# Minibinder replacements against a DUF86 domain-containing protein

The target is a bacterial DUF86 domain-containing protein.

Target sequence: MQRKTAKYLEDIREAAAAIREFVSGRSLADYRCDAMMRSAVERKFEIIGEAVRRIAAHDPETAARIGDQGRIISFRNVLIHGYDLIDDDEVWRVIHDHLPQLESDIGELLSGK

Starting binder: SREREQSEAAKEYLVDYFERRFDKLLASDEPAAEKERKVERYYRRFTRLIYRLITDEETRREALERLAELRERYLAAIRRRAR

Folding the sequences together gives this model.
Amino acid sequence: MQRKTAKYLEDIREAAAAIREFVSGRSLADYRCDAMMRSAVERKFEIIGEAVRRIAAHDPETAARIGDQGRIISFRNVLIHGYDLIDDDEVWRVIHDHLPQLESDIGELLSGK
Amino acid sequence: SREREQSEAAKEYLVDYFERRFDKLLASDEPAAEKERKVERYYRRFTRLIYRLITDEETRREALERLAELRERYLAAIRRRAR
């Protein structure tokens, strides 16, 4: 695994952990009503998506072990290029439906397995 | 190719996302006329998103075709429920 790849994987893990901390104990209704929380979560997903995109570009063998890479990159692109089209419910769905598998994949990659 | 692979992933994510948005709209308590107006607004906005995010021309045409099918299906569903 390249040194740059390990750094990007660490950035993903840190950003994912921050998202979990931000939304800990919160509901979808809370998320809809808290603009500061939404902005923080969206920024962390932008970091995650950029890091995944960088890995996919220069270390495709490692990127292949991130099962949801295409979905995560596509979601990040919606956040960046379609900000008035992003649905808060979609961000919430990604947190709960896709973030856990991403965290698992990143953990395996960082452990050297 | 990598560009084609990324475009295909974007298409599949976007089409699923559009369907979720249309499902939520159909299930809402809004009047049928407002739902139809929103379907047309979403259609225009989602079309722009496809052009921005899908670079492979064949994949883009496929995404636009699937979006058009979603639009027709959800307009029909809204009209059926209003009867």

Every structure and binding effect here is a computational prediction, with no experimental measurement behind it.

## R2N/R21L/Y42W/L53F

On the binder's first helix, Arg2 touches target Ala56 and Ala57, while Arg21 pairs with target Asp87. On the second, Tyr42 has no steady partner and Leu53 meets target Asn77 and His81.

If we introduce these replacements, we see tighter predicted binding, making this the current lead. Asn2 lets go and Leu21 keeps only packing, but Trp42 reaches target Leu85 and Phe53 retains both partners. Larger rings may cover this surface better, though no replacement is isolated.

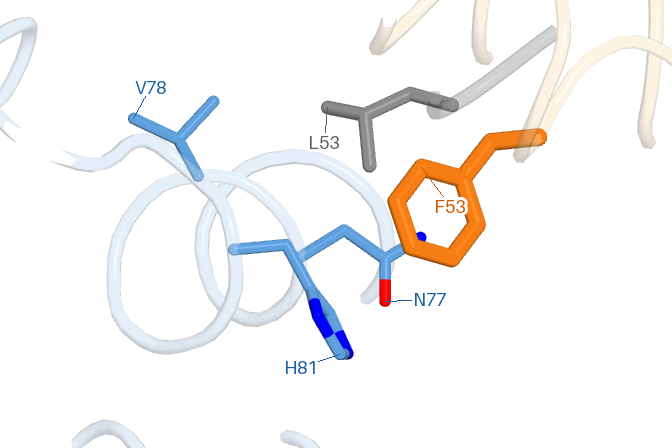
L53F beside target Asn77, Val78 and His81, with the old side chain gray, the new one orange and target residues blue. Only one of the repeated predictions is pictured each time, with dashes for its possible hydrogen bonds; some don't hold up in repeat predictions, and the text doesn't count them.

## W42Y/R45L

Binder Trp42 rests on target Leu85. Arg45 lies along target Tyr83 to Leu85, forming a salt bridge with Asp84.

The variant's predicted affinity is roughly maintained, so the lead stays. Tyr42 still reaches target Leu85, while Leu45 only grazes the loop, suggesting that the salt bridge is dispensable.

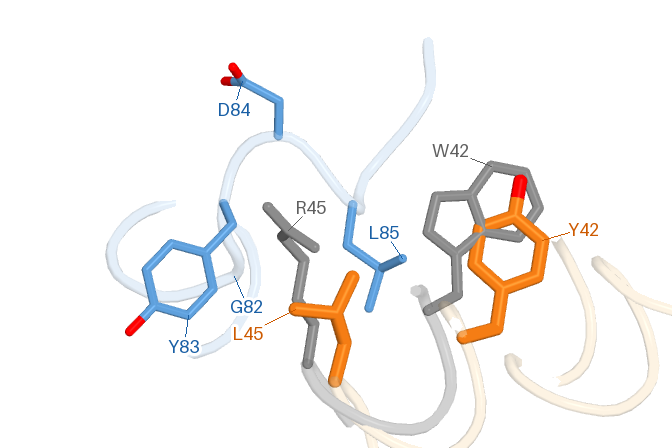
R45L and W42Y near target Tyr83, Asp84 and Leu85.

## A9G/L14Y

On the first helix, binder Ala9 sits against target Gly70, and Leu14 just brushes target Val78.

In this variant, modelled recognition of the target is better, and it becomes the lead. Gly9 makes little contact, but Tyr14 lies against target Ser74 and Val78 and hydrogen-bonds to Asn77. A ring with a polar tip plausibly suits that mixed surface, although Gly9 may contribute.

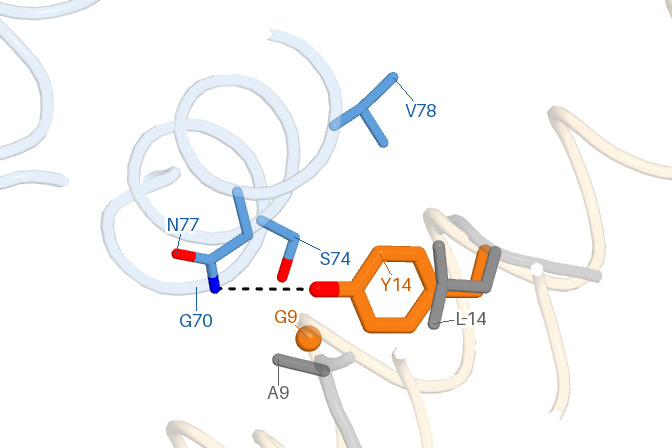
L14Y and A9G facing target Gly70, Ser74, Asn77 and Val78.

## R45Y/F53H

Binder Arg45 contacts target Tyr83, Asp84 and Leu85, while Phe53 covers target Asn77 and His81.

With R45Y/F53H, predicted binding weakens, and the candidate is dropped. Tyr45 keeps only target Leu85. His53 hydrogen-bonds to target Asn77 but leaves His81. Since losing Arg45 was tolerated earlier, the smaller, more polar ring at 53 is the likelier cause.

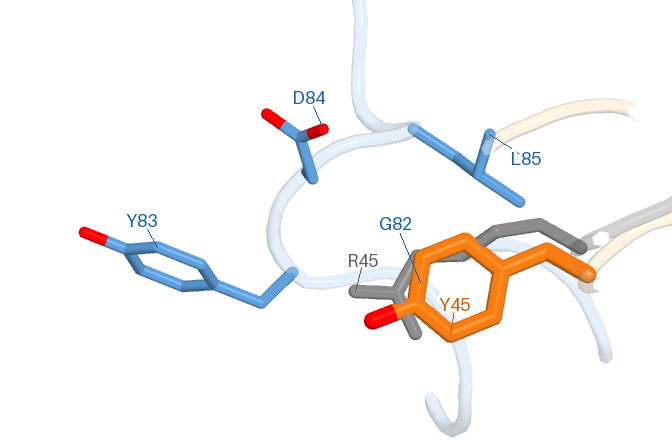
R45Y beside target Tyr83, Asp84 and Leu85.

## Y13Q/R45G

Binder Tyr13 lies across target Arg71, Ser74 and Phe75 and hydrogen-bonds to Glu90. Arg45 pairs with target Asp84.

Introducing these two gives looser predicted binding, leaving the lead unchanged. Gln13 keeps the packing partners without the hydrogen bond, and Gly45 hardly reaches the target. A polar amide may be a poor cover for target Phe75.

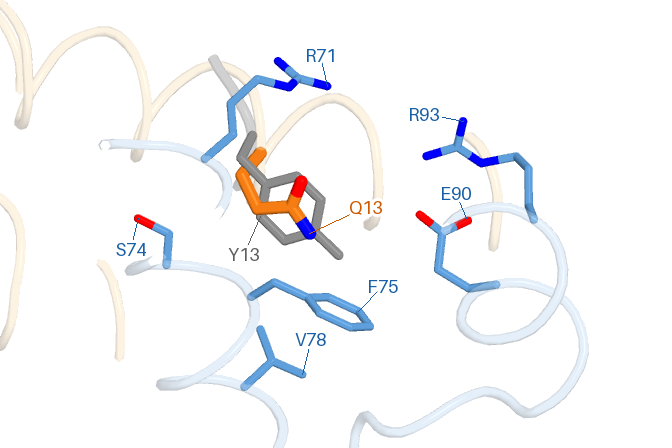
Y13Q among target Arg71, Ser74, Phe75 and Glu90.

## Y13D/F53M

This candidate replaces two binder rings: Tyr13, over target Phe75, and Phe53, against target Asn77 and His81.

Its computed affinity decreases sharply, and it is discarded. Met53 keeps both partners, while Asp13 hydrogen-bonds to target Ser74 but loses Phe75 and Glu90. Putting a short, charged group beside a hydrophobic patch is probably costly.

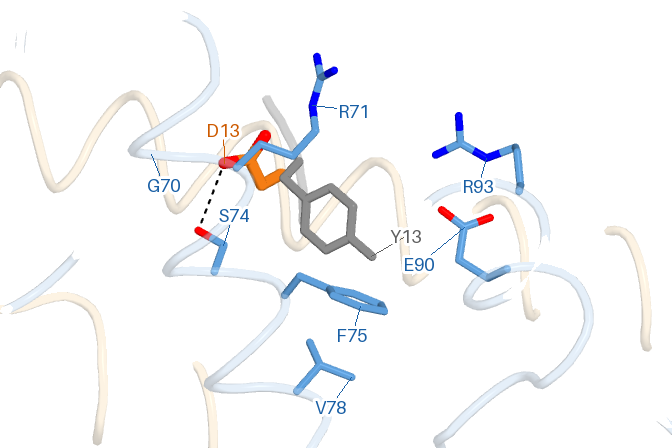
Y13D near target Arg71, Ser74, Phe75 and Glu90.

## Q6L/Y13L/Y51E/E65A

Binder Gln6 hydrogen-bonds to target Gln69, and Tyr13 spans target Arg71, Ser74, Phe75 and Glu90. Binder Tyr51 and Glu65, on the second and third helices, have no steady target contacts.

Predicted recognition is better, and this becomes the lead. Leu6 rests on target Ala56 and Gln69, while Glu51 and Ala65 stay clear. Leu13 covers target Arg71, Ser74 and Phe75 without bonding to Glu90, suggesting that hydrophobicity matters more there than the hydroxyl. Credit cannot be divided among the four.

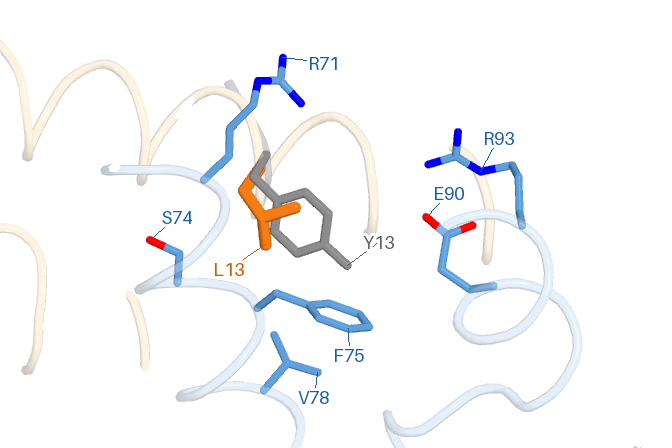
Y13L against target Arg71, Ser74 and Phe75.

## N2L/Y14L/L21R/R52T

Binder Asn2 skims the target, Tyr14 hydrogen-bonds to target Asn77, Leu21 touches target Asp87, and Arg52 hydrogen-bonds to target His81.

With these replacements, modelled binding weakens greatly, so the lead stands. Leu2 reaches target Ala56 and Arg21 regains its salt bridge, but Leu14 scarcely touches the target and Thr52 disengages. Losing both hydrogen-bonding side chains probably outweighs the gains.

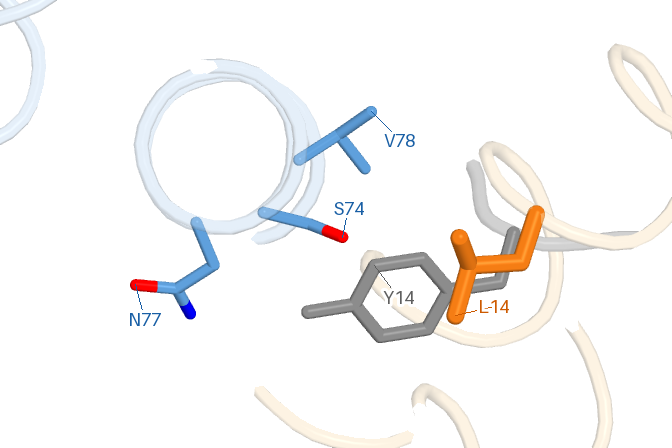
Y14L beside target Ser74, Asn77 and Val78.

## A10P/E12R/D16H/R52K

Binder Ala10 grazes target Gly70 and Ser74. Glu12 and Asp16 both form salt bridges with target Arg71, and Arg52 bonds to target His81.

If we introduce this set, predicted binding is much looser, and none of it is kept. Pro10 touches target Gly70, both salt bridges vanish, and Lys52 only brushes target His81. Lost charge pairing and a proline inside the helix could each be responsible.

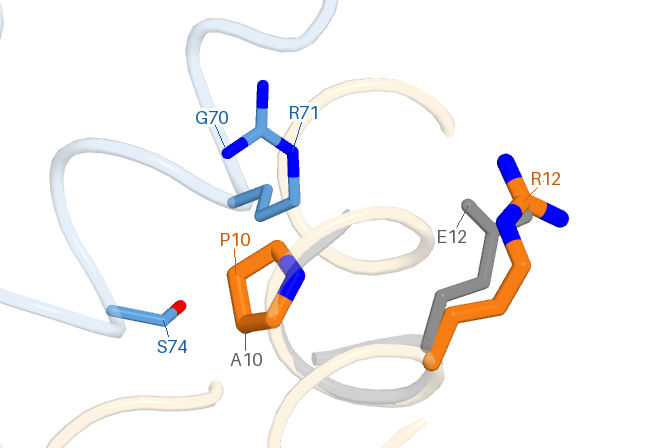
A10P and E12R near target Gly70, Arg71 and Ser74.

## Y17S/R20W/R45I/L49T

Binder Tyr17 nestles among target Phe75, Val78, Leu85 and Glu90, hydrogen-bonding to the backbone of Leu85 and Asp87. Binder Arg20 touches target Arg93, Arg45 pairs with target Asp84, and Leu49 makes only glancing contacts.

Predicted affinity decreases steeply, and the candidate is dropped. No reliable bound arrangement emerges, so new contacts cannot be read. Losing Tyr17 is a reasonable suspect, since serine is too short to do its job.

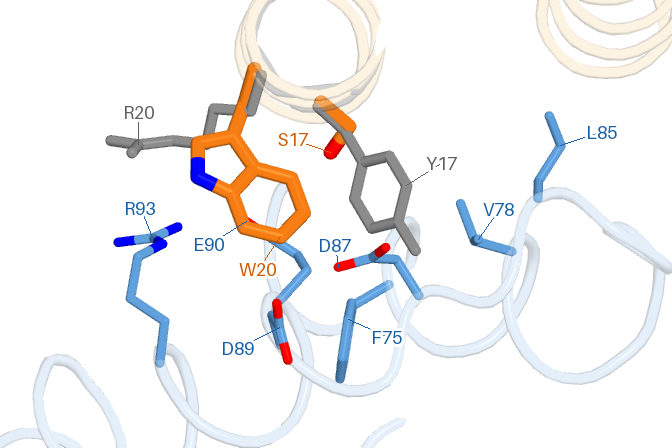
Y17S and R20W, laid onto the lead's pose, near target Phe75, Leu85, Asp87 and Arg93.

## E12D/Y17R/R41E/F53L

Binder Glu12 and Arg41 form salt bridges with target Arg71 and Asp84, respectively. Tyr17 bonds to the target's loop backbone, and Phe53 covers target Asn77 and His81.

Modelled recognition is far poorer, so the lead remains. The complex is too uncertain to assign contacts. Arginine probably fits badly in Tyr17's partly hydrophobic site, though three other replacements accompany it.

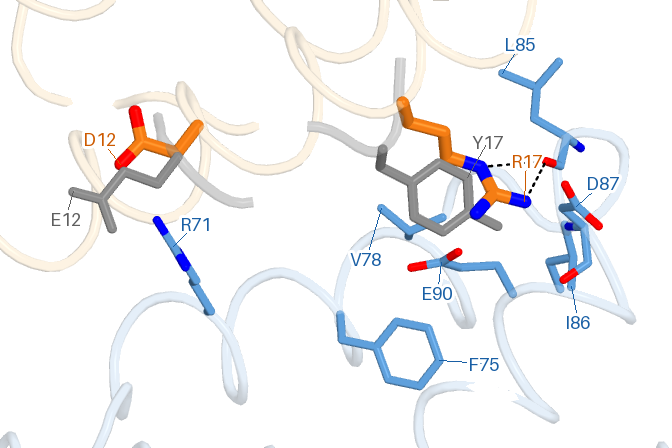
Y17R and E12D near target Arg71, Phe75, Val78 and Leu85.

## L13Y/Y14R

Binder Leu13 covers target Arg71, Ser74 and Phe75, and neighboring Tyr14 meets target Ser74, Asn77 and Val78.

With L13Y/Y14R, predicted binding weakens drastically, and the pair is discarded. Again there is no trustworthy docking. Earlier leads carried Tyr13, so suspicion falls on Arg14, which would bring a charge against target Val78.

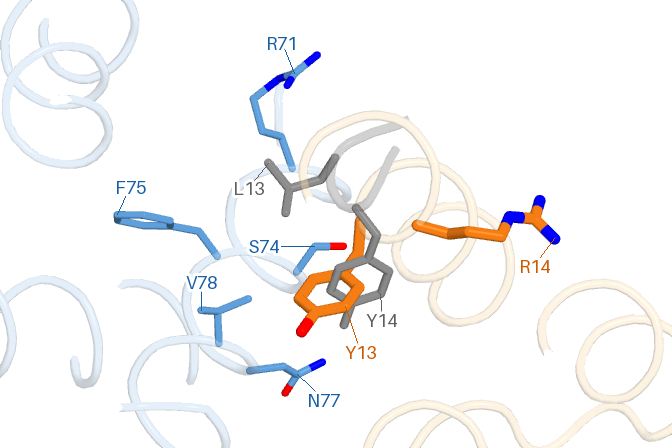
L13Y and Y14R facing target Ser74, Phe75, Asn77 and Val78.

## D16E/R45H

Binder Asp16 pairs with target Arg71, and Arg45 with target Asp84.

Introducing both gives about steady predicted binding, and the lead stays. Glu16 preserves its salt bridge, while His45 hydrogen-bonds to target Asp84 and touches Leu85. Either acid apparently serves at 16.

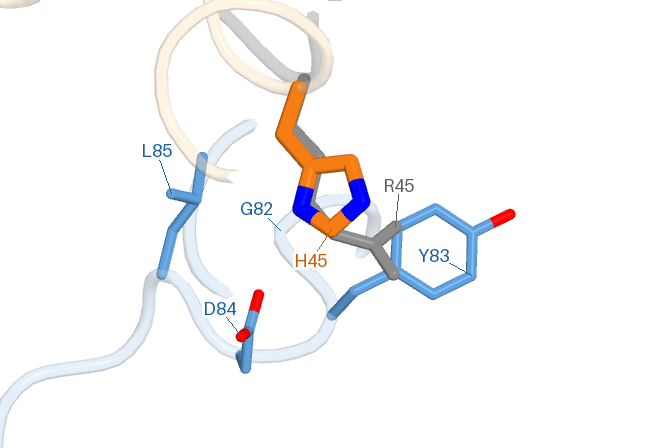
R45H beside target Asp84 and Leu85.

## L6F/L21Y

On the first helix, binder Leu6 touches target Ala56 and Gln69, and Leu21 touches target Asp87.

Computed affinity is essentially maintained, with no change of lead. Phe6 meets target Gln69, Gly70 and Ile73, and Tyr21 stays on target Asp87. These sites seem to accept extra bulk without rewarding it.

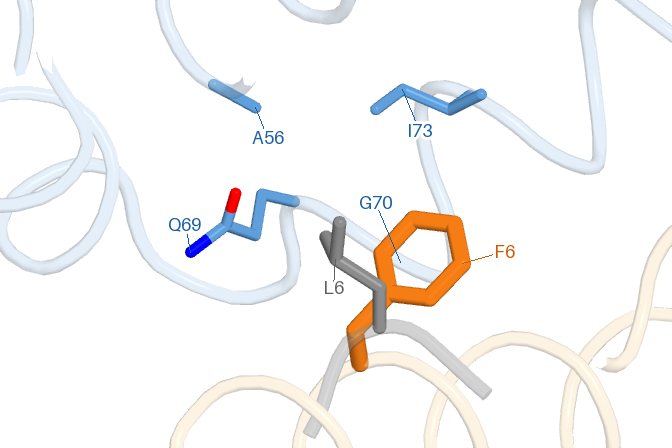
L6F near target Ala56, Gln69, Gly70 and Ile73.

## L13Y/R41D

Binder Leu13 sits over target Phe75, while Arg41 forms a salt bridge with target Asp84.

Predicted recognition is intact but no better, so the lead stands. Tyr13 regains its hydrogen bond to target Glu90, Asp41 disengages, and binder Tyr14 loses its bond to target Asn77. These effects may cancel or simply be small. The result also supports Arg14 as the problem in L13Y/Y14R.

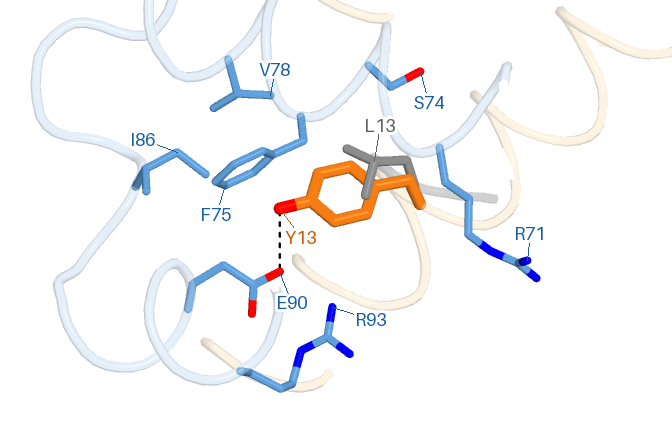
L13Y among target Arg71, Ser74, Phe75 and Glu90.

## F22L/R45G

Binder Phe22, on the first helix, has no steady target contact. Arg45 touches target Tyr83 and Leu85 and pairs with Asp84.

With F22L/R45G, predicted binding improves, giving a new lead. Leu22 stays off the target and Gly45 only grazes target Leu85. Binder Tyr17 trades packing on target Leu85 for Asp87, and Arg52 settles against target His81. These shifts do not clearly explain the gain, but they suggest Gln13 was the liability in Y13Q/R45G.

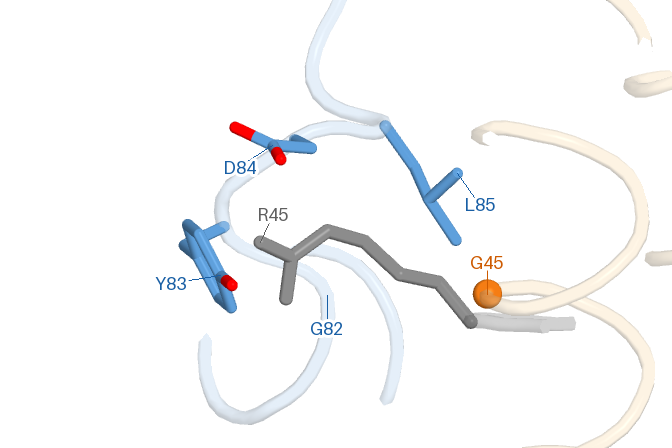
R45G beside target Tyr83, Asp84 and Leu85.

## What this target wants from a binder

The F22L/R45G candidate is the best overall, with a confidently modelled interface and far better predicted binding than the start.

Final binder: SNERELSEGAKELYVDYFERLLDKLLASDEPAAEKERKVERWYRGFTRLIERFITDEETRREALARLAELRERYLAAIRRRAR

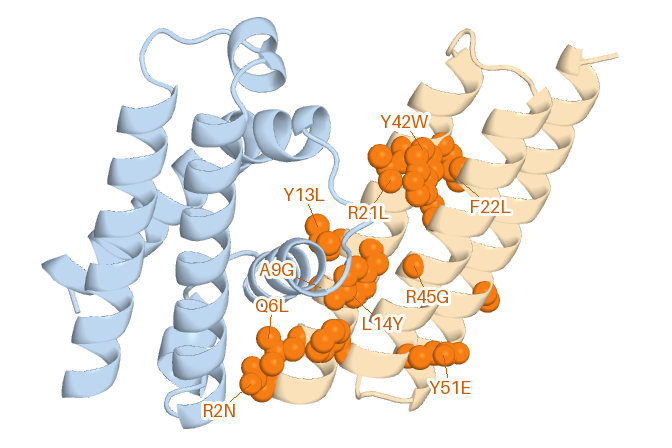
The final complex, with the target pale blue, the binder pale orange and side chains that differ from the start as orange spheres.

The predictions favor a hydrophobic core on the binder's first helix: leucine or tyrosine at 13 over target Phe75, Tyr14 against target Asn77 and Val78, and Tyr17 reaching the backbone of target Leu85 and Asp87. Around it, the leads keep acids at 12 and 16 for target Arg71, Arg20 for target Glu90, and Lys24 for target Asp87 and Asp89.

On the second helix, the favored design places Phe53 and Arg52 against target His81, with Trp42, Phe46 and Leu49 around target Leu85. Salt bridges to target Asp84 appear optional, and binder position 45 can be as small as glycine.

The predictions argue against glutamine or aspartate at 13, arginine at 14, replacing Tyr17, shortening Arg52, and combining a helical proline with loss of the acids. Each was tested alongside other replacements, so these individual preferences remain inferences.